A tryptophan one residue from the end of the chain is the most distinctive feature of the site on this target, an SH3 domain-containing protein from Streptomyces. The starting minibinder had 71 residues and could not be placed against it reliably. All structures and effects on binding described here were predicted by computation, and none was measured.

Target sequence: MRAAAAGLTASVFLGGALALAPAANAVGGHSKCTSDANMNGKVDVTNVNLRKGPGTSYGSYGQLTKGARVYIDCVRQPDITKQPWLYIKVNSGAHKGQRGWVRDDLIYWPIWS

Starting binder sequence: DDEELFERLRELVEASKSSEAAVFYLALKRRYERDKEETARKARRLYELLSSSIDPAGLTFDEIREALESA

The predicted pose of the binder on its target:
């Protein structure tokens, strides 16, 4: 009766259905970006939060060190009227090695002299 | 007039369908009040690059960056 489900539990066991692992629900990361950047930058001001997602509604991992070097992986800006958010990796200072999101206006870009 | 430059540039960037150009446009716009001359010069360079390109959507991030760095 119930054990017979065992053979078919092999089918259920194969529950590839149970392996219906949803697509990774990346909260942050490259998948939320609308444009690649792939450039280095620098934290331009104080009190910059490294956010868990692209918006102020997301929590912060903590604050970055002014002057810290960052890698700007990509940008999320769904349309030209929206506040852009940068997906970065921190390369020096507080949170070195960590990835997260920062408002674009808080980061200095390398096209400037 | 720099306001007109940025307005025309915005329109061109939107028409180009280039996400890469949009990133640079916003960087230039944000910086303008801190360094008007350099930023306007680079905005004009971006405008020239997009308007002269046969396929502006195909311009790579590095191609745009190099053009602006040299301006």
């Amino acid at each position: 009766m119930r054990a017979a489900a065992a053979g078919l539990t092999a089918s259920v066991f194969l529950g590839g259905a149970l392996a219906l692992a949803p697509a990774a629900n990346a909260v942050g990361g490259h998948s939320k970006c609308t444009s690649d950047a792939n450039m280095n930058g620098k934290v331009d001001v104080t009190n910059v939060n490294l956010r868990k997602g692209p918006g102020t509604s997301y929590g912060s991992y903590g604050q970055l060190t002014k002057g810290a070097r960052v890698y700007i992986d990509c940008v999320r800006q769904p349309d030209i009227t929206k506040q852009p958010w940068l997906y970065i990796k921190v390369n020096s200072g507080a949170h070195k090695g960590q990835r997260g999101w920062v408002r674009d206006d808080l980061i200095y870009w390398p096209i400037w002299s | 007039d720099d306001e007109e430059l940025f307005e025309r540039l915005r329109e061109l960037v939107e028409a180009s369908k280039s996400s890469e150009a949009a990133v640079f446009y916003l960087a230039l716009k944000r910086r303008y009040e801190r360094d008007k001359e350099e930023t306007a010069r680079k905005a004009r360079r971006l405008y020239e690059l997009l308007s002269s390109s046969i396929d502006p959507a195909g311009l790579t991030f590095d191609e745009i960056r190099e053009a602006l760095e040299s301006a």

Edits were always made in the binder. Each variant was built on the parent sequence, meaning the best design up to that point, and compared with it.

## Variant 1

The edits E14→F in helix 1 and T39→L in helix 3 ranked worse than the parent sequence. Both exchanged a polar side chain for a hydrophobic one, but neither design had a dependable binding mode, so contacts could not explain the difference.

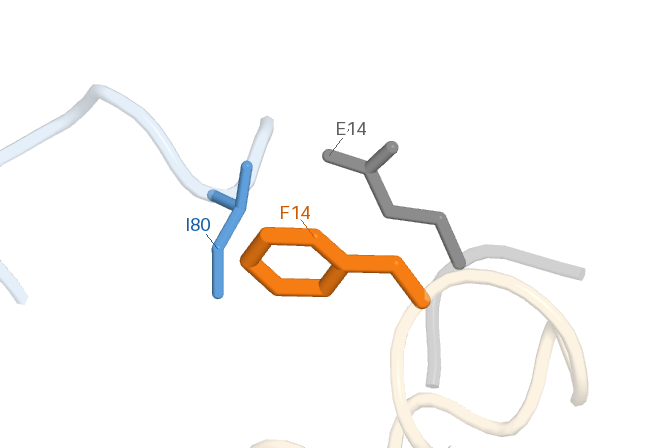
E14→F is shown with target I80, with the old side chain in gray, the new one in orange and the target in blue. Only one of the repeated predictions is pictured each time, with dashes for its possible hydrogen bonds; some don't hold up in repeat predictions, and the text doesn't count them.

## Variant 2

R34→W in helix 2, with E38→A in helix 3, left the ranking about level. Replacing these charged residues with uncharged ones did not settle the binder's placement, and the parent sequence was kept.

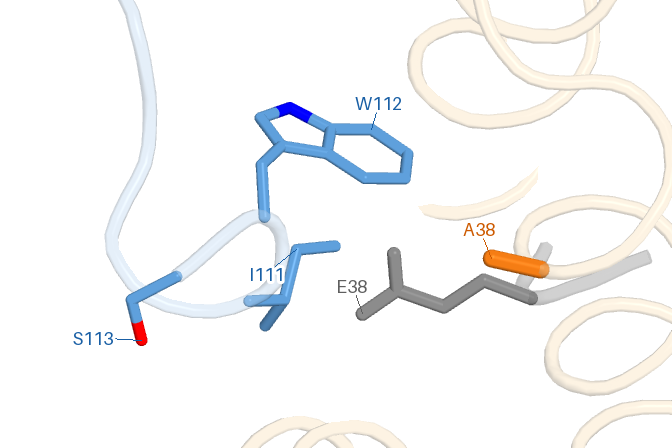
E38→A is shown with target I111, W112 and S113.

## Variant 3

The pair R31→M, in helix 2, and E38→G scored about the same as the parent sequence. The methionine lay against target W112, while the glycine had no lasting partner. This nonpolar contact came with no clear advantage, and neither edit was retained.

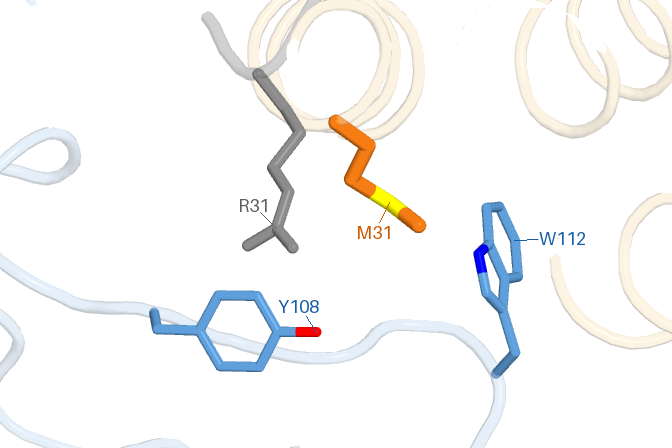
R31→M is shown with target Y108 and W112.

## Variant 4

L26→S, alone in helix 2, was predicted to improve binding greatly. The binder now took up a defined position, with the serine hydrogen-bonded to target Q77. Leucine's side chain cannot form that bond, and its bulk may also have kept the helix from approaching closely. This variant became the parent sequence.

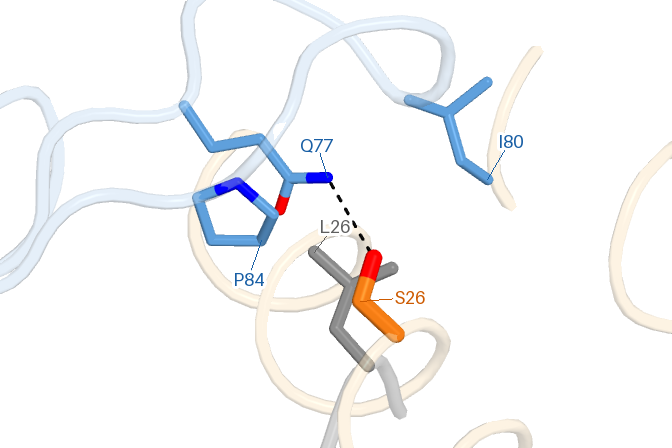
L26→S is shown with target Q77, I80 and P84.

## Variant 5

Two edits in helix 2, S19→A and A22→K, were disfavored by the calculation. Removing the serine hydroxyl cost a hydrogen bond to the backbone of target T34, while the lysine met target I80 as the alanine had. Farther along, binder R30 lost its salt bridge to target D104 and bonded to target Q83. The helix seemed to have shifted, though either edit could have been responsible.

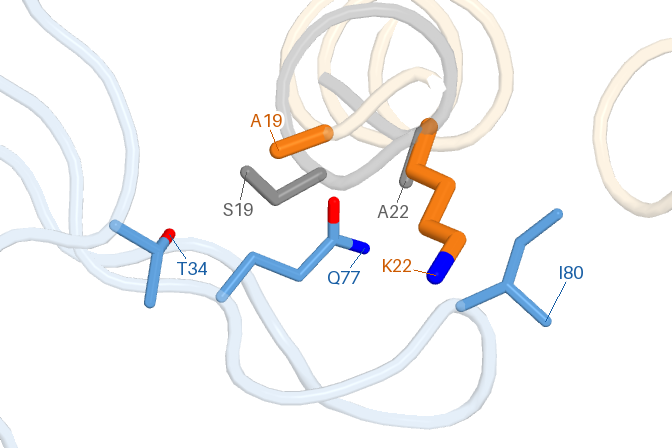
A22→K and S19→A are shown with target T34, Q77 and I80.

## Variant 6

With S26→T and L28→R, both in helix 2, the design scored far below the parent sequence. The serine had bonded to target Q77 and the leucine had rested against target W112, but the variant could no longer be placed reliably. Threonine's extra methyl group may have crowded a close contact, or arginine may have been a poor substitute in a nonpolar one.

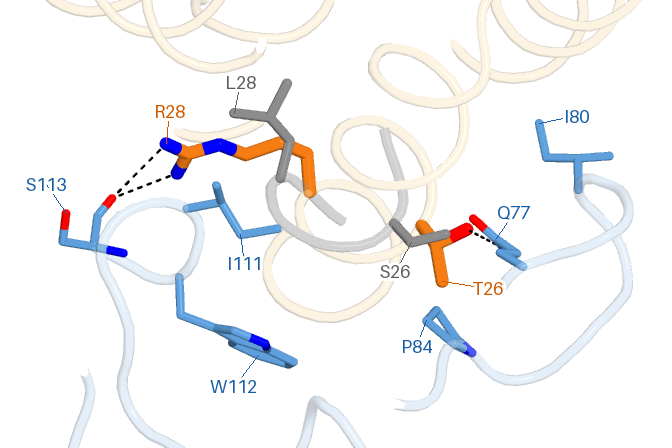
S26→T and L28→R are shown with target Q77, I80, P84, I111, W112 and S113.

## Variant 7

The single edit K42→W in helix 3 ranked worse. Both side chains contacted target W112, but with tryptophan present, binder R65 and L68 lost that residue and binder E69 lost target S113. The large ring probably displaced helix 4 from the target's tail.

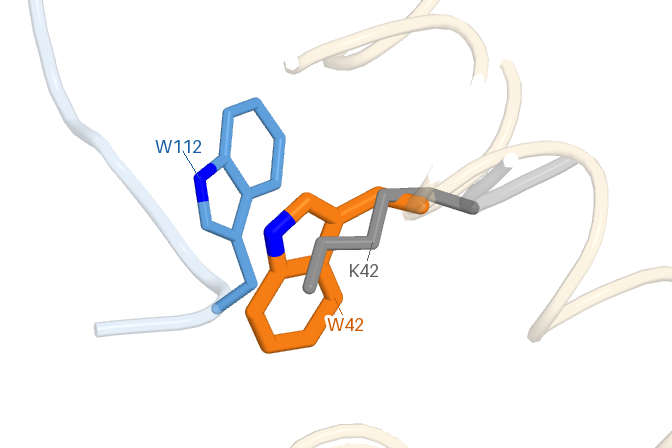
K42→W is shown with target W112.

## Variant 8

L68→I in helix 4 was predicted to impair binding. Leucine had reached target W112, whereas isoleucine made no persistent contact, and binder R65 and E69 also let go of W112. New contacts from binder A27 and F61 did not compensate. Since the two residues are isomers, shape was the likely cause, as isoleucine branches closer to the backbone.

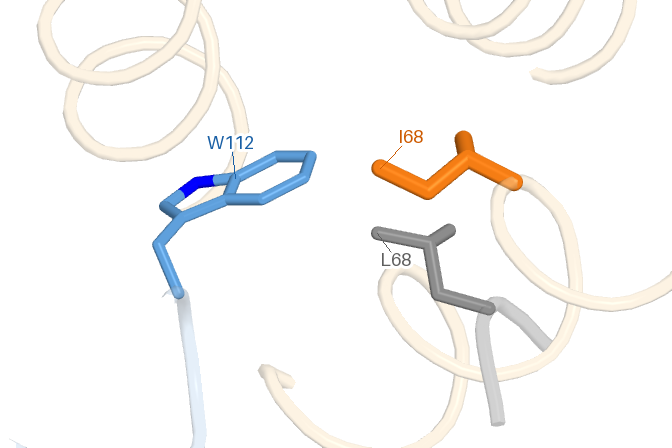
L68→I is shown with target W112.

## Variant 9

R65→K and E69→M, both in helix 4, together scored far above the parent sequence. Arginine had spanned target M39, I111 and W112, and lysine kept only M39. Position 69 moved from target W112 and S113 to I111, a plausibly better match for methionine's nonpolar chain. In helix 2, binder V23, F24 and S26 gained contacts with target Q77, W109 and P84, respectively, although some others were lost. The credit could not be divided, and both edits were carried forward.

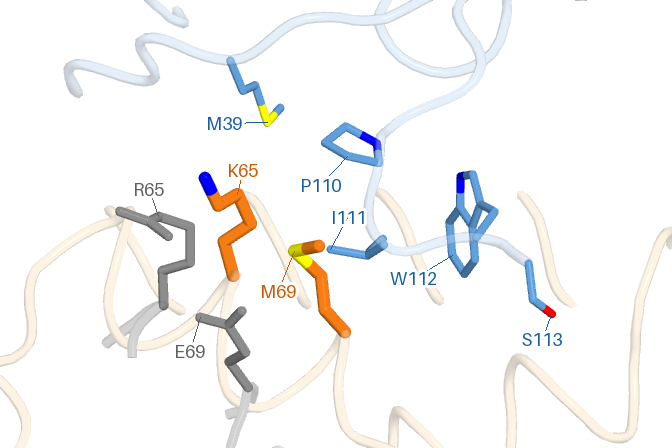
R65→K and E69→M are shown with target M39, P110, I111, W112 and S113.

## Variant 10

The calculation strongly disfavored A27→L in helix 2. Alanine had sat against target W109, and leucine touched both W109 and W112. However, binder V23 lost W109, and binder F61 moved from target D36 to W109. The larger side chain apparently disturbed a close fit around this ring.

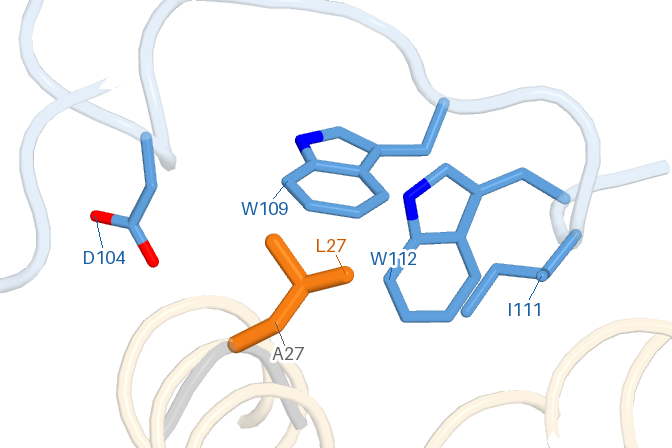
A27→L is shown with target D104, W109, I111 and W112.

## Variant 11

K65→A ranked below the parent sequence. Lysine had lain along target M39, whereas alanine only grazed M39 and I111. Contacts gained elsewhere, including binder T39 with target W112, did not offset the edit. This suggested that the length of the lysine was useful, since its methylene groups can cover a nonpolar neighbor.

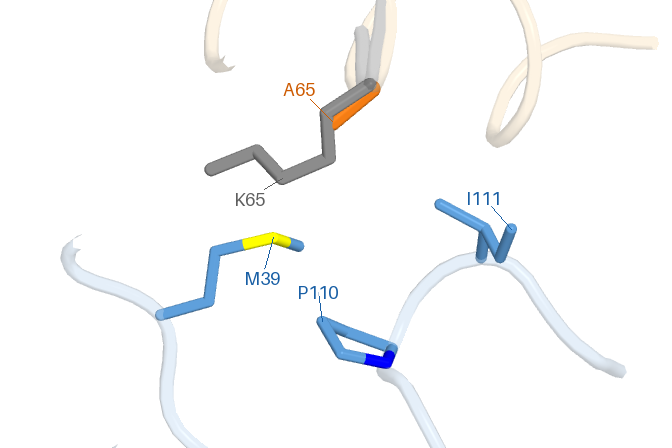
K65→A is shown with target M39, P110 and I111.

## Variant 12

Combining R31→K with L68→Y was predicted to impair binding severely. Arginine had formed a salt bridge with target D44 and contacted target Y108 and W112. Lysine kept W112 and bonded to the backbone of target S113, but lost D44 despite carrying the same charge. Tyrosine preserved leucine's contact with target I111 and added a hydrogen bond to its backbone. Meanwhile, binder F24 lost target W109, so the new bonds may have come at the price of a poorer overall fit.

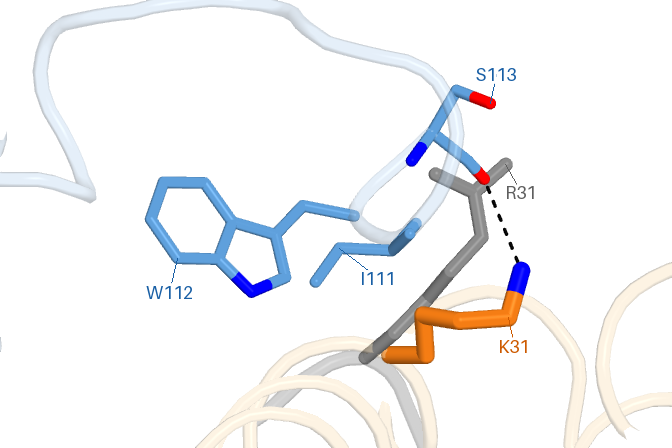
R31→K is shown with target I111, W112 and S113, with the old binder superimposed on the new pose.

## Variant 13

V23→L in helix 2 and F61→N in helix 4 ranked far worse. Leucine retained valine's contacts with target V75 and W109, but lost Q77, including a hydrogen bond from the binder backbone. Asparagine bonded to the backbone of target D36, replacing a ring that had covered target D36, A37 and M39. Binder F24 and A27 also parted from W109. The loss of close packing was a plausible cause, but could not be assigned to one edit.

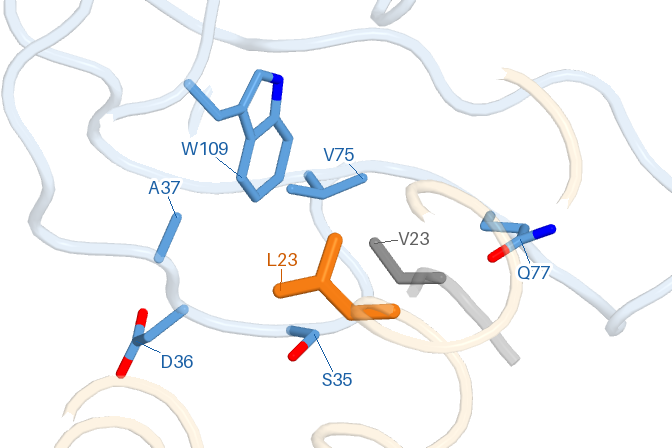
V23→L is shown with target S35, D36, A37, V75, Q77 and W109.

## Variant 14

V23→I, accompanied by S52→E in helix 3, was favored by the calculation. Isoleucine kept valine's contacts with target V75, Q77 and W109, as well as the backbone hydrogen bond to Q77. Position 52 had no regular target partner before or after. Isoleucine may have filled the space better while preserving valine's branching, but the contacts showed no gain, and binder F61 lost target D36. Both edits entered the parent sequence.

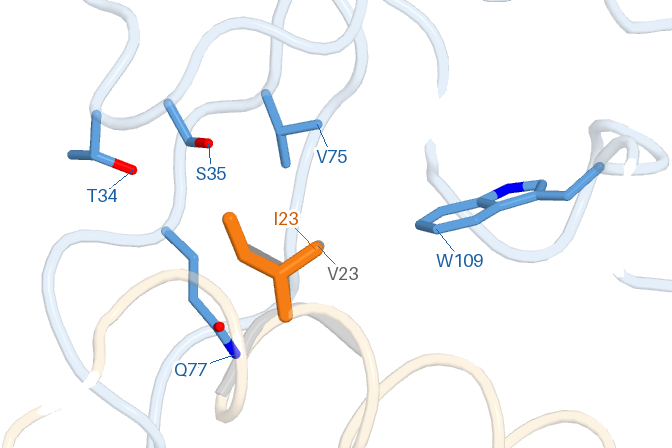
V23→I is shown with target T34, S35, V75, Q77 and W109.

## Variant 15

A variant carrying R34→S and M69→V scored far below the parent sequence. Binder R34 had formed a salt bridge with target D44, which the short, neutral serine could not replace. Valine still touched target I111, as methionine had. The lost charge pair was the more visible explanation, although the shorter side chain at 69 could also have contributed.

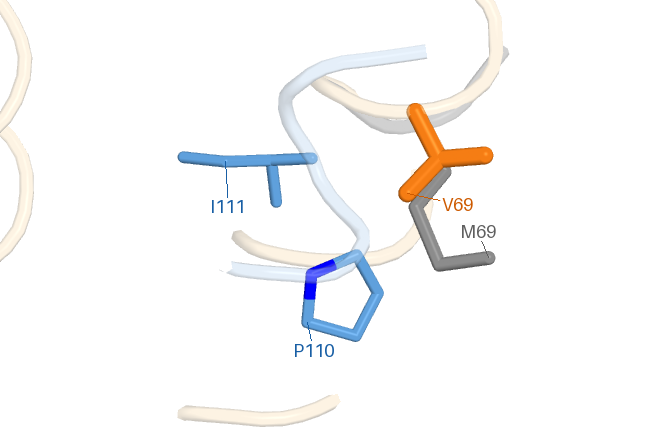
M69→V is shown with target P110 and I111.

## Variant 16

A22→M, together with D62→F in helix 4, was heavily disfavored. Methionine extended alanine's contact with target I80 to Q77 and D79, while neither residue at 62 engaged the target consistently. Binder F24 and A27 lost target W109, and binder E38 lost its bond to the backbone of target S113. The added bulk at 22 may have levered helix 2 out of position.

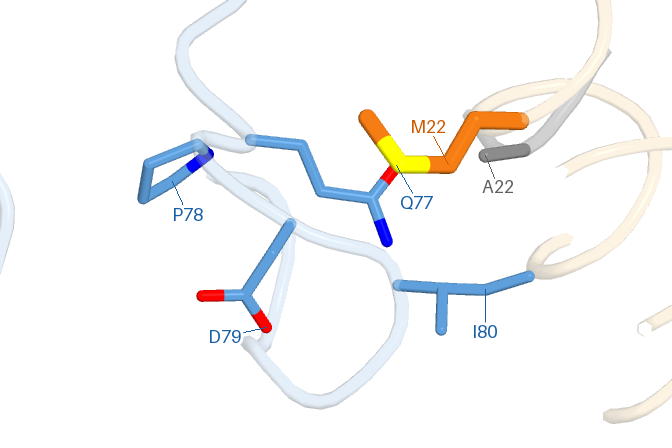
A22→M is shown with target Q77, P78, D79 and I80.

## Variant 17

R30→N in helix 2 and E38→V were jointly predicted to improve binding. Arginine had bonded to target Q83 and formed salt bridges with target D104 and D105, but lay close to the positive charge of target R103. Asparagine made a neutral hydrogen bond to D104, possibly relieving that repulsion. Valine gave up glutamate's contacts with target W112 and S113. Elsewhere, binder R34 gained a bond to the backbone of D105, and binder M69 reached target P110. Both edits were carried forward.

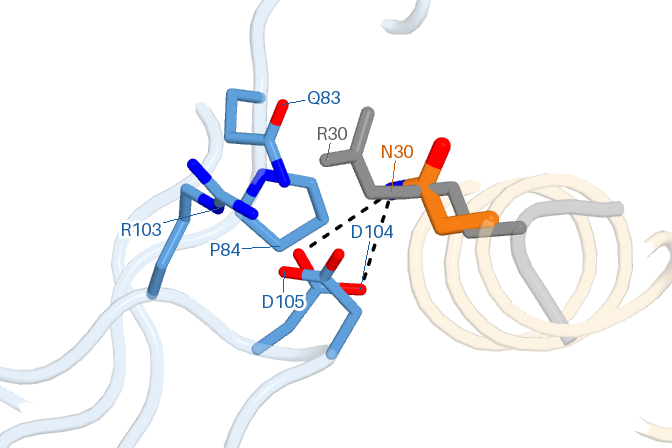
R30→N is shown with target Q83, P84, R103, D104 and D105.

## Variant 18

The edits A22→G and A27→I ranked far below the parent sequence. Glycine only brushed target Q77 and I80, where alanine had rested against I80, and it also tends to destabilize helices. Isoleucine kept the contact with target W109, but binder I23 and F24 lost theirs. This resembled the crowding inferred for leucine at 27, although the glycine may have shared the blame.

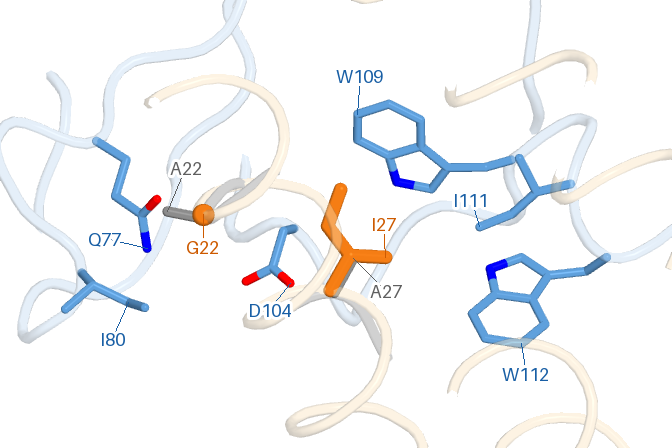
A22→G and A27→I are shown with target Q77, I80, D104, W109, I111 and W112.

## The best design and what the target favors

Variant 17 was the best design overall. It ranked far better than the start and had a confidently predicted interface, carrying V23→I, L26→S, R30→N, E38→V, S52→E, R65→K and E69→M.

Final binder sequence: DDEELFERLRELVEASKSSEAAIFYSALKNRYERDKEVTARKARRLYELLSESIDPAGLTFDEIKEALMSA

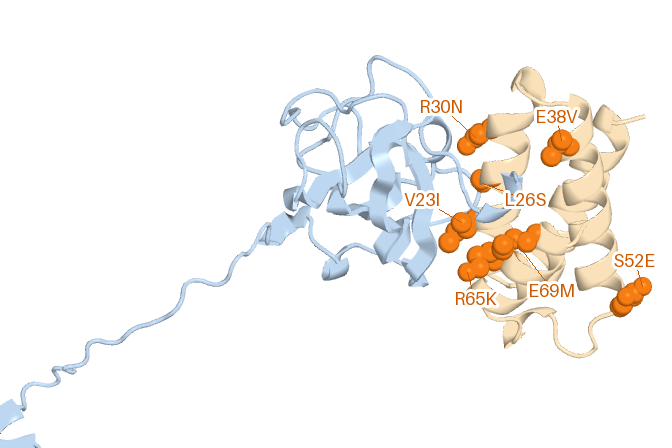
The final complex is shown with the target in pale blue, the binder in pale orange and the side chains that differ from the start as orange spheres.

The predictions favored a closely seated helix 2. Its clearest requirements, each tested by a single edit, were a small polar serine at 26, bonded to target Q77, and a small alanine at 27, against target W109. Binder I23 and F24 also met W109, with I23 reaching target V75 and Q77. Alanine at 22 lay against target I80, and every variant that enlarged or removed its side chain ranked worse, though always with a second edit.

On the polar part of the site, the favored design used arginines at 31 and 34 to pair with target D44, and a neutral asparagine at 30, where target R103 adjoins D104 and D105. The target's nonpolar tail was covered by binder L28, R31 and T39 at W112, and by L68 and M69 at I111. Binder F61 and the long side chain of K65 covered target M39.

The calculations argued against added bulk at 27 or 42, isoleucine at 68 and shortening at 65. Several poorly ranked variants gained a contact at the edited position while neighboring residues lost target W109 or W112, so the predictions favored preserving the fit around these rings over adding contacts for their own sake.